Engineer: The target is the chemoreceptor glutamine deamidase CheD from Ohtaekwangia: MRIKMLNINEMDVSAEPVVYICYGLGSCIGLFLADRTKGLSGGVHIPLPHLSGPSEWKDAISLIDELLQAFQAGGSDLNTLRAKVTGGAQVYGNQVGIGTQNAAVVLKQLCDRKVYIAATDLGGTVSRTARYNSHSGELGFHS

The starting antibody Fv, numbered sequentially along each chain, is: VH: QVQLQESGPGLVKPSQTLSLTCTVSGDPRIVFFFNWIRQPPGKGLEYIGYIEDNGSTNYNPSLKSRVTISRDTSKNQFSLKLSSVTAADTAVYYCASLLGDYWGQGTLVTVSS VL: DVVMTQTPLSLPVTLGQPASISCKSSQSLVDEYGYTFLNWFQQRPGQSPKRLISLLSYRDSGVPDRFSGSGSGTDFTLKISRVEAEDVGVYYCWQDFYLPLTFGQGTKLEIK

Predicted structure:
Amino acid sequence: MRIKMLNINEMDVSAEPVVYICYGLGSCIGLFLADRTKGLSGGVHIPLPHLSGPSEWKDAISLIDELLQAFQAGGSDLNTLRAKVTGGAQVYGNQVGIGTQNAAVVLKQLCDRKVYIAATDLGGTVSRTARYNSHSGELGFHS
Amino acid sequence: QVQLQESGPGLVKPSQTLSLTCTVSGDPRIVFFFNWIRQPPGKGLEYIGYIEDNGSTNYNPSLKSRVTISRDTSKNQFSLKLSSVTAADTAVYYCASLLGDYWGQGTLVTVSS
Amino acid sequence: DVVMTQTPLSLPVTLGQPASISCKSSQSLVDEYGYTFLNWFQQRPGQSPKRLISLLSYRDSGVPDRFSGSGSGTDFTLKISRVEAEDVGVYYCWQDFYLPLTFGQGTKLEIK
């Protein structure tokens, strides 16, 4: 089974079995999508909720757009997608950091686009490494 | 689409425990952190505390000795308990998402003999 | 705790004229990425608060474009370019960077 590392801003969509890995999700979000009808899986590593103006960084809206467009190019309909979402940690004791904002924007974008959210593992104070197995649909963690 | 609804007794006697429940309907996974916020009649808003999906809580230090917030994920509910109430605890009580993008309608709790 | 101070506390405005509400925080609300964790809420009479603006300047869906937010790390402004009758209510700034979450005292906007 192929292993694919998704660094910040990176995405992939595959018709073949794959394990997607997002290392060290602090405030970042790992978003994983599956379409069992079309046999497609994909993922993306999202760093920021919003951007204004040009940047080397991408935001949640633009990355979700790119991921969904890649699924649609592969023949998916948005209503057959299942999402699993993880990350968005707040690693400081008395702060509500950008991780919470990331999670909120990603969840709202999925809901507004009618993408079914099958599972979440969001927030907390500890970063996590996510592993998504496209064959089993399983999302696992270690910190 | 998410809706939050507060429920519980509207009248509580002094020295008793105020107990409220917030029920989340629609897709509850969109709202993963939950606040309790209160507003005394004719006054401003006061943060009480929040609870995360994992059960971790944070309480306003001004209330922390009297506050317990808990979650029942099987019922899509979370609750507030405020012990040893006085007339100063009379307020409209709101549940809301942590970022304040979703609010319940609020419920008035009066503390009176 | 971060103290949020609003001015004015009472704001009578003529219909169709601009309005401006100031909010100051006792600490910077800016994170390492340059985001400012300052929000504006409207509470119409008898209603729950409704978020208008998040992260300093991002208008929520369905909020009219006559509402705008701006500021620096500790000084913030909500502007209404042309006040309409439906804008009557109390406006709160709210910081969501530090715990406990803290609110301004509110600004009551009324039509003259």

Analyst: Structures and outcomes alike are computed, not measured, with effects on binding judged from the predicted interfaces.

Engineer: What does the first trial, heavy Phe32→Asn in CDR-H1, do?

Analyst: It ties with the starting design in silico. Phenylalanine lies against target Thr100, Ala103, Leu107 and Leu122, while asparagine only grazes the leucines. The large ring appears dispensable, but the substitution is not kept.

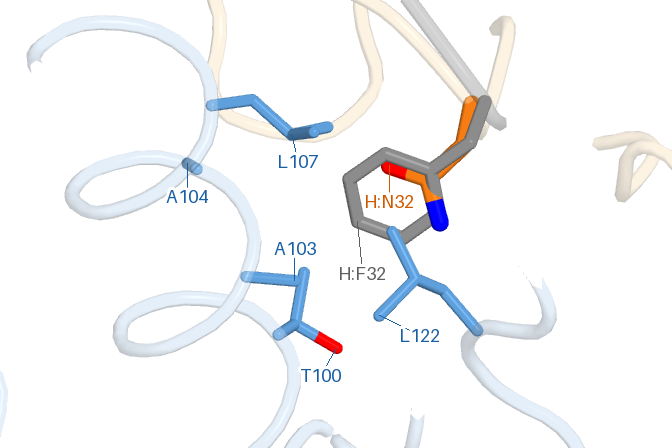
Heavy Phe32→Asn, with the old side chain gray, the new one orange, and target residues including Thr100, Leu107 and Leu122 blue. Each close-up shows one of several predicted models, with close polar atoms joined by dashes; the text goes by what most predictions agree on, which may be fewer bonds.

Engineer: What about heavy Leu98→Met in CDR-H3?

Analyst: The prediction is essentially unchanged, so leucine stays. It skims target Val96 and Thr100, whereas the longer methionine rests against Thr100. Added contacts elsewhere, including heavy Phe33 with target Gln90, bring no evident advantage.

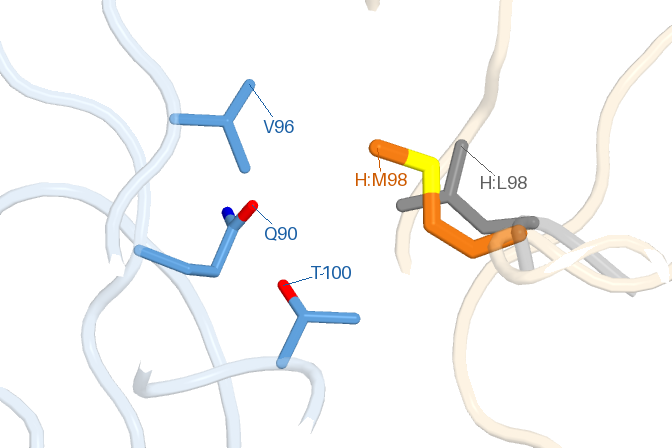
Heavy Leu98→Met beside target Gln90, Val96 and Thr100.

Engineer: How does light Tyr35→Phe/Phe97→Ser fare?

Analyst: It matches the current lead and is set aside. In CDR-L1, Phe35 lacks the hydrogen bond to the target His50 backbone, but retains target Leu48, Pro49 and Ile98 and adds Ser52. In CDR-L3, Ser97 gives up packing against target Gln95 but preserves the backbone hydrogen bond with target Val96. Light Tyr98 gains a hydrogen bond to that same Gln95, so losses and gains may cancel.

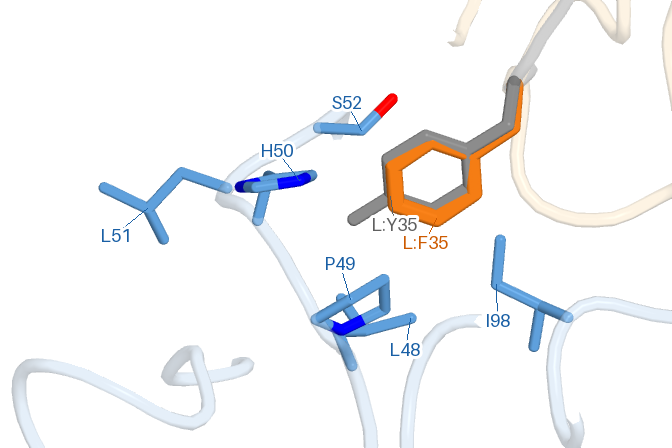
Light Tyr35→Phe near target Leu48, Pro49, His50 and Ile98.

Engineer: And light Tyr35→Ile?

Analyst: That underperforms in silico. Isoleucine still reaches target Leu48 and Ile98 but loses Pro49 and the His50 backbone bond, and a new hydrogen bond from light Asp96 to target Gln101 does not rescue it. Phenylalanine also lacks the His50 bond, so the ring may matter more than the hydroxyl, although that comparison includes a second substitution.

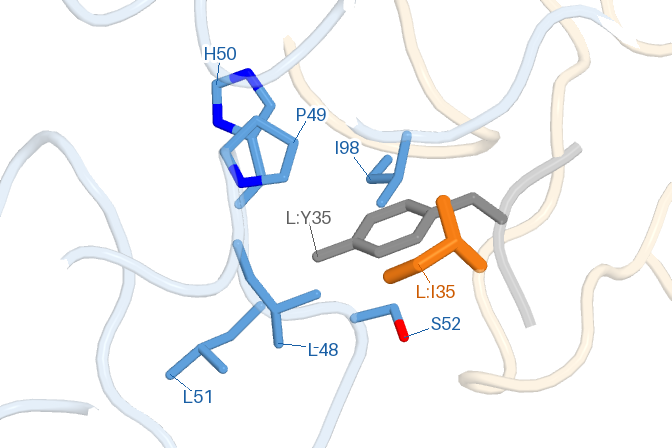
Light Tyr35→Ile with target Leu48, Pro49, His50 and Ile98.

Engineer: What happens with light Leu55→Phe in CDR-L2?

Analyst: It underperforms the current lead by a wide margin. Leucine sits against target Gln101, but the phenylalanine variant cannot be placed reliably, so its contacts offer no explanation. The ring may simply be too bulky.

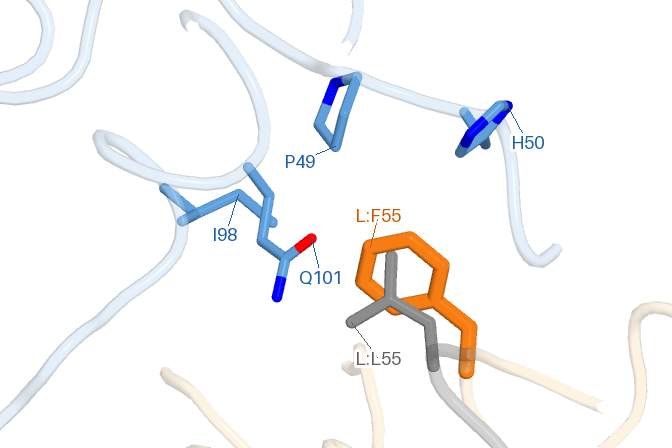
Light Leu55→Phe near target His50, Ile98 and Gln101.

Engineer: How about heavy Arg29→Lys in CDR-H1?

Analyst: The designs come out level, and arginine remains. It contacts target Tyr116 and Ile117 and hydrogen-bonds to the Ile117 backbone. Lysine keeps the positive charge and only the packing against Ile117, suggesting the other interactions contribute little.

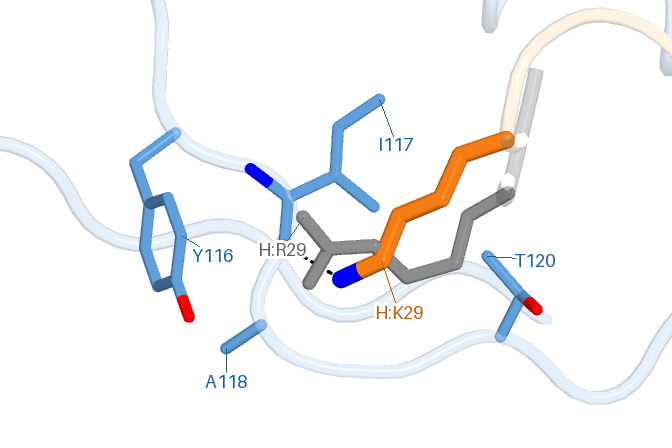
Heavy Arg29→Lys beside target Tyr116 and Ile117.

Engineer: And the combination heavy Arg29→Lys/light Tyr58→Ser?

Analyst: It is on a par with the current lead, and neither substitution is adopted. Lysine behaves as before, while the small serine in CDR-L2 loses most of tyrosine's contact with target His50. Light Leu55 now meets that histidine and light Glu32 hydrogen-bonds to target Tyr92, which may compensate.

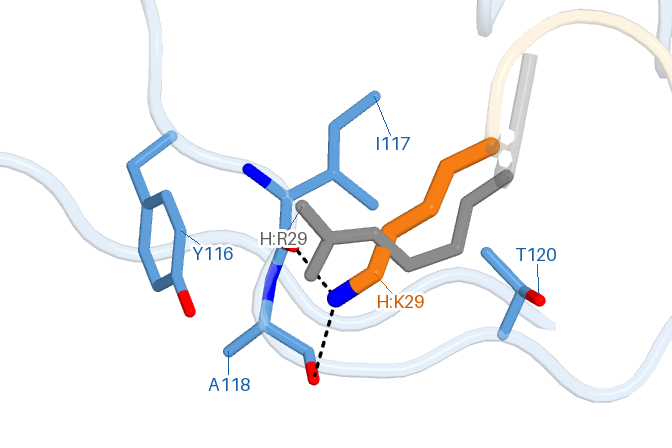
Heavy Arg29→Lys with target Tyr116, Ile117, Ala118 and Thr120.

Engineer: What does heavy Phe32→Val do?

Analyst: It outperforms the starting design in silico and becomes the current lead. Valine lets go of target Thr100 and Ala103 but holds Leu107 and Leu122. Heavy Phe33 now also reaches Leu122, and heavy Asp53 hydrogen-bonds to that leucine's backbone. A compact hydrophobic side chain plausibly lets these neighbors approach while preserving the nonpolar contact that asparagine largely forfeits.

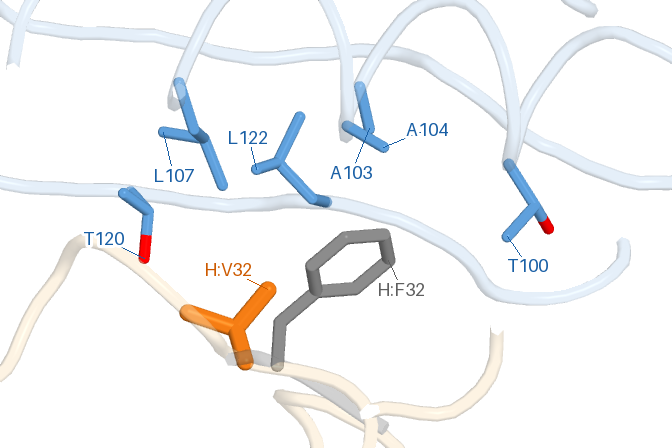
Heavy Phe32→Val among target Thr100, Ala103, Leu107 and Leu122.

Engineer: How does light Tyr58→Arg compare?

Analyst: This variant outperforms the current lead, so arginine is carried forward with heavy Val32. Tyrosine only rests against target His50, whereas arginine also hydrogen-bonds to it. Its long reach and polar tip probably suit the histidine, though new contacts elsewhere, such as heavy Leu98 with target Thr100, may contribute.

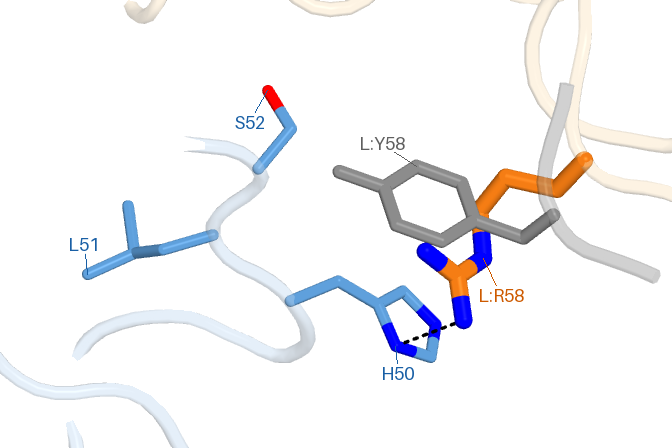
Light Tyr58→Arg beside target His50, Leu51 and Ser52.

Engineer: What comes of heavy Asp101→Glu/light Leu99→Asn?

Analyst: Together they outperform the current lead in silico, and both are kept. In CDR-H3, aspartate has no consistent target contact, and the longer glutamate just brushes target Ala104. In CDR-L3, asparagine retains the backbone hydrogen bond with target Asn94 but sheds leucine's packing against Asn94 and Val96. These contacts do not explain the gain, and neither substitution can be credited alone.

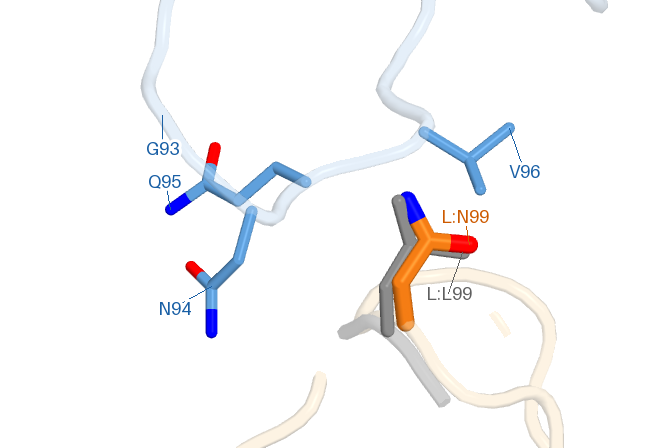
Light Leu99→Asn alongside target Asn94, Gln95 and Val96.

Engineer: What about light Phe97→Tyr?

Analyst: There is no clear difference, so phenylalanine stays. Both rings contact target Gln95 and Gly97, and the backbone bond with target Val96 persists. Tyrosine adds a hydrogen bond to Gln95, and heavy Arg29 regains its bond to the target Ile117 backbone. However, light Glu32 loses its bond to target Tyr92, perhaps offsetting them.

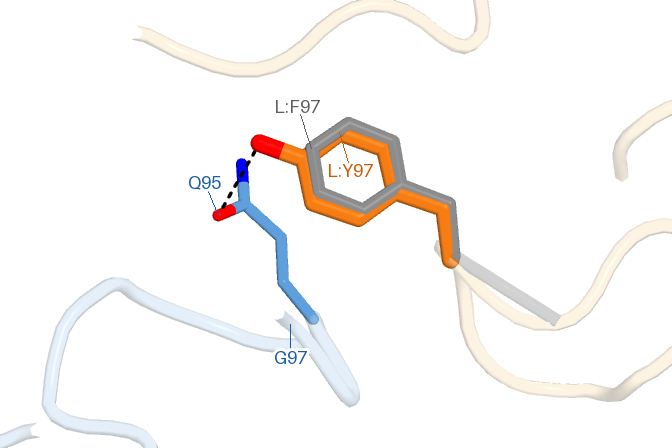
Light Phe97→Tyr near target Gln95 and Gly97.

Engineer: And heavy Phe33→Arg in CDR-H1?

Analyst: In silico, it underperforms severely. Phenylalanine spans target Thr100, Leu122 and Gly123, while arginine engages only Thr100, albeit with a hydrogen bond. Heavy Val32 also loses target Leu107 and Leu122. A charged group seems to disrupt this largely nonpolar cluster.

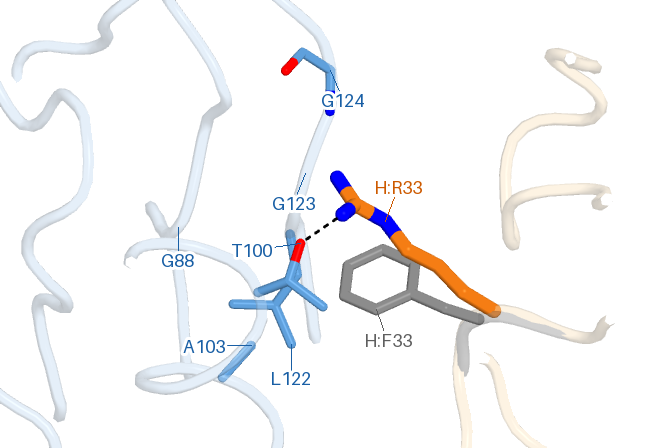
Heavy Phe33→Arg with target Thr100, Leu122 and Gly123.

Engineer: How does heavy Val32→Phe turn out?

Analyst: Restoring the ring underperforms the current lead, so valine is retained. Phenylalanine adds target Ala103 and Ala104 to the contacts with Leu107 and Leu122, but heavy Phe33 and Asp53 both lose their hold on Leu122. This supports the inference that bulk here costs the neighbors their interactions.

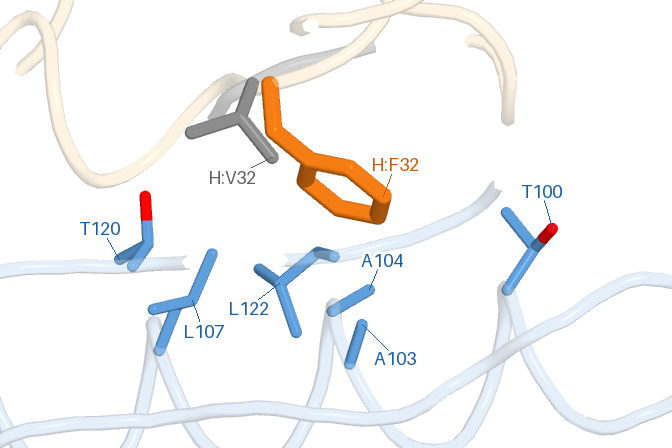
Heavy Val32→Phe among target Ala103, Ala104, Leu107 and Leu122.

Engineer: What does light Glu32→Gln in CDR-L1 do?

Analyst: It performs about equally, and glutamate stays. Either side chain lies against target Tyr92 and hydrogen-bonds to it, so the negative charge looks unnecessary.

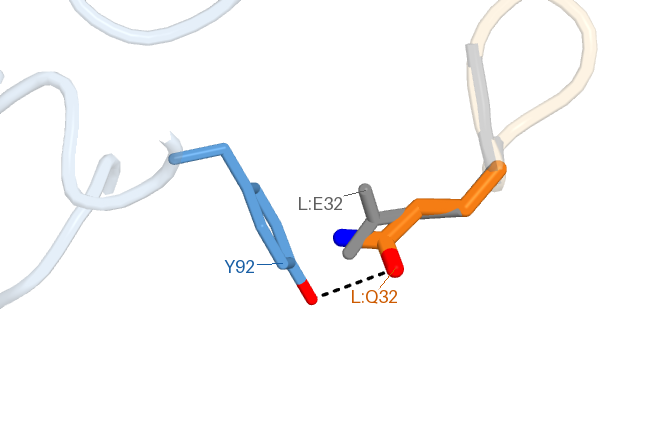
Light Glu32→Gln beside target Tyr92.

Engineer: Which design is best overall?

Analyst: The one carrying heavy Phe32→Val/Asp101→Glu and light Tyr58→Arg/Leu99→Asn. It far outperforms the start in silico, and its interface is predicted with confidence. Its sequence is: VH: QVQLQESGPGLVKPSQTLSLTCTVSGDPRIVVFFNWIRQPPGKGLEYIGYIEDNGSTNYNPSLKSRVTISRDTSKNQFSLKLSSVTAADTAVYYCASLLGEYWGQGTLVTVSS VL: DVVMTQTPLSLPVTLGQPASISCKSSQSLVDEYGYTFLNWFQQRPGQSPKRLISLLSRRDSGVPDRFSGSGSGTDFTLKISRVEAEDVGVYYCWQDFYNPLTFGQGTKLEIK

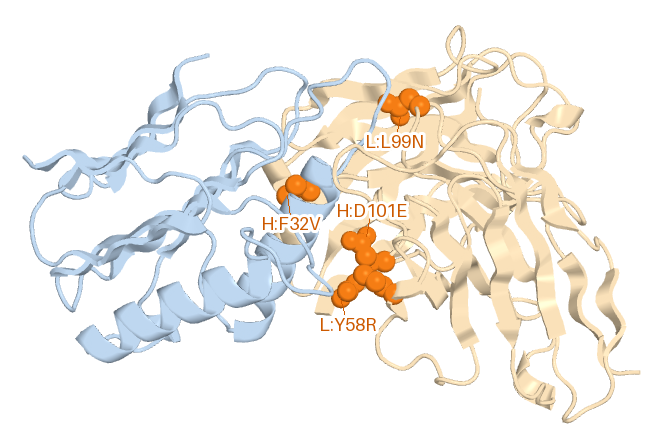
The whole final complex, with the target pale blue, the binder pale orange, and side chains that differ from the start as orange spheres.

Engineer: So what does this target want from a binder?

Analyst: On the heavy chain, the predictions favor a compact hydrophobic residue at 32 against target Leu107 and Leu122, with phenylalanine at 33. That arrangement appears to let heavy Asp53 hydrogen-bond to target Thr120 and the Leu122 backbone, while heavy Glu52 bonds to the target Gly124 backbone.

On the light chain, they favor an aromatic ring at 35 against target Leu48, Pro49 and Ile98, leucine at 55 beside target Gln101, and arginine at 58 for target His50. Light 97 and 99 hold target Val96 and Asn94 through backbone bonds that survive the side-chain changes tried. Light Asn99 and heavy Glu101 are supported only as a pair, while heavy 29, heavy 98 and light 32 tolerate conservative substitutions.

The predictions argue most strongly against arginine at heavy 33 and phenylalanine at light 55, and also against isoleucine at light 35 and a return to phenylalanine at heavy 32.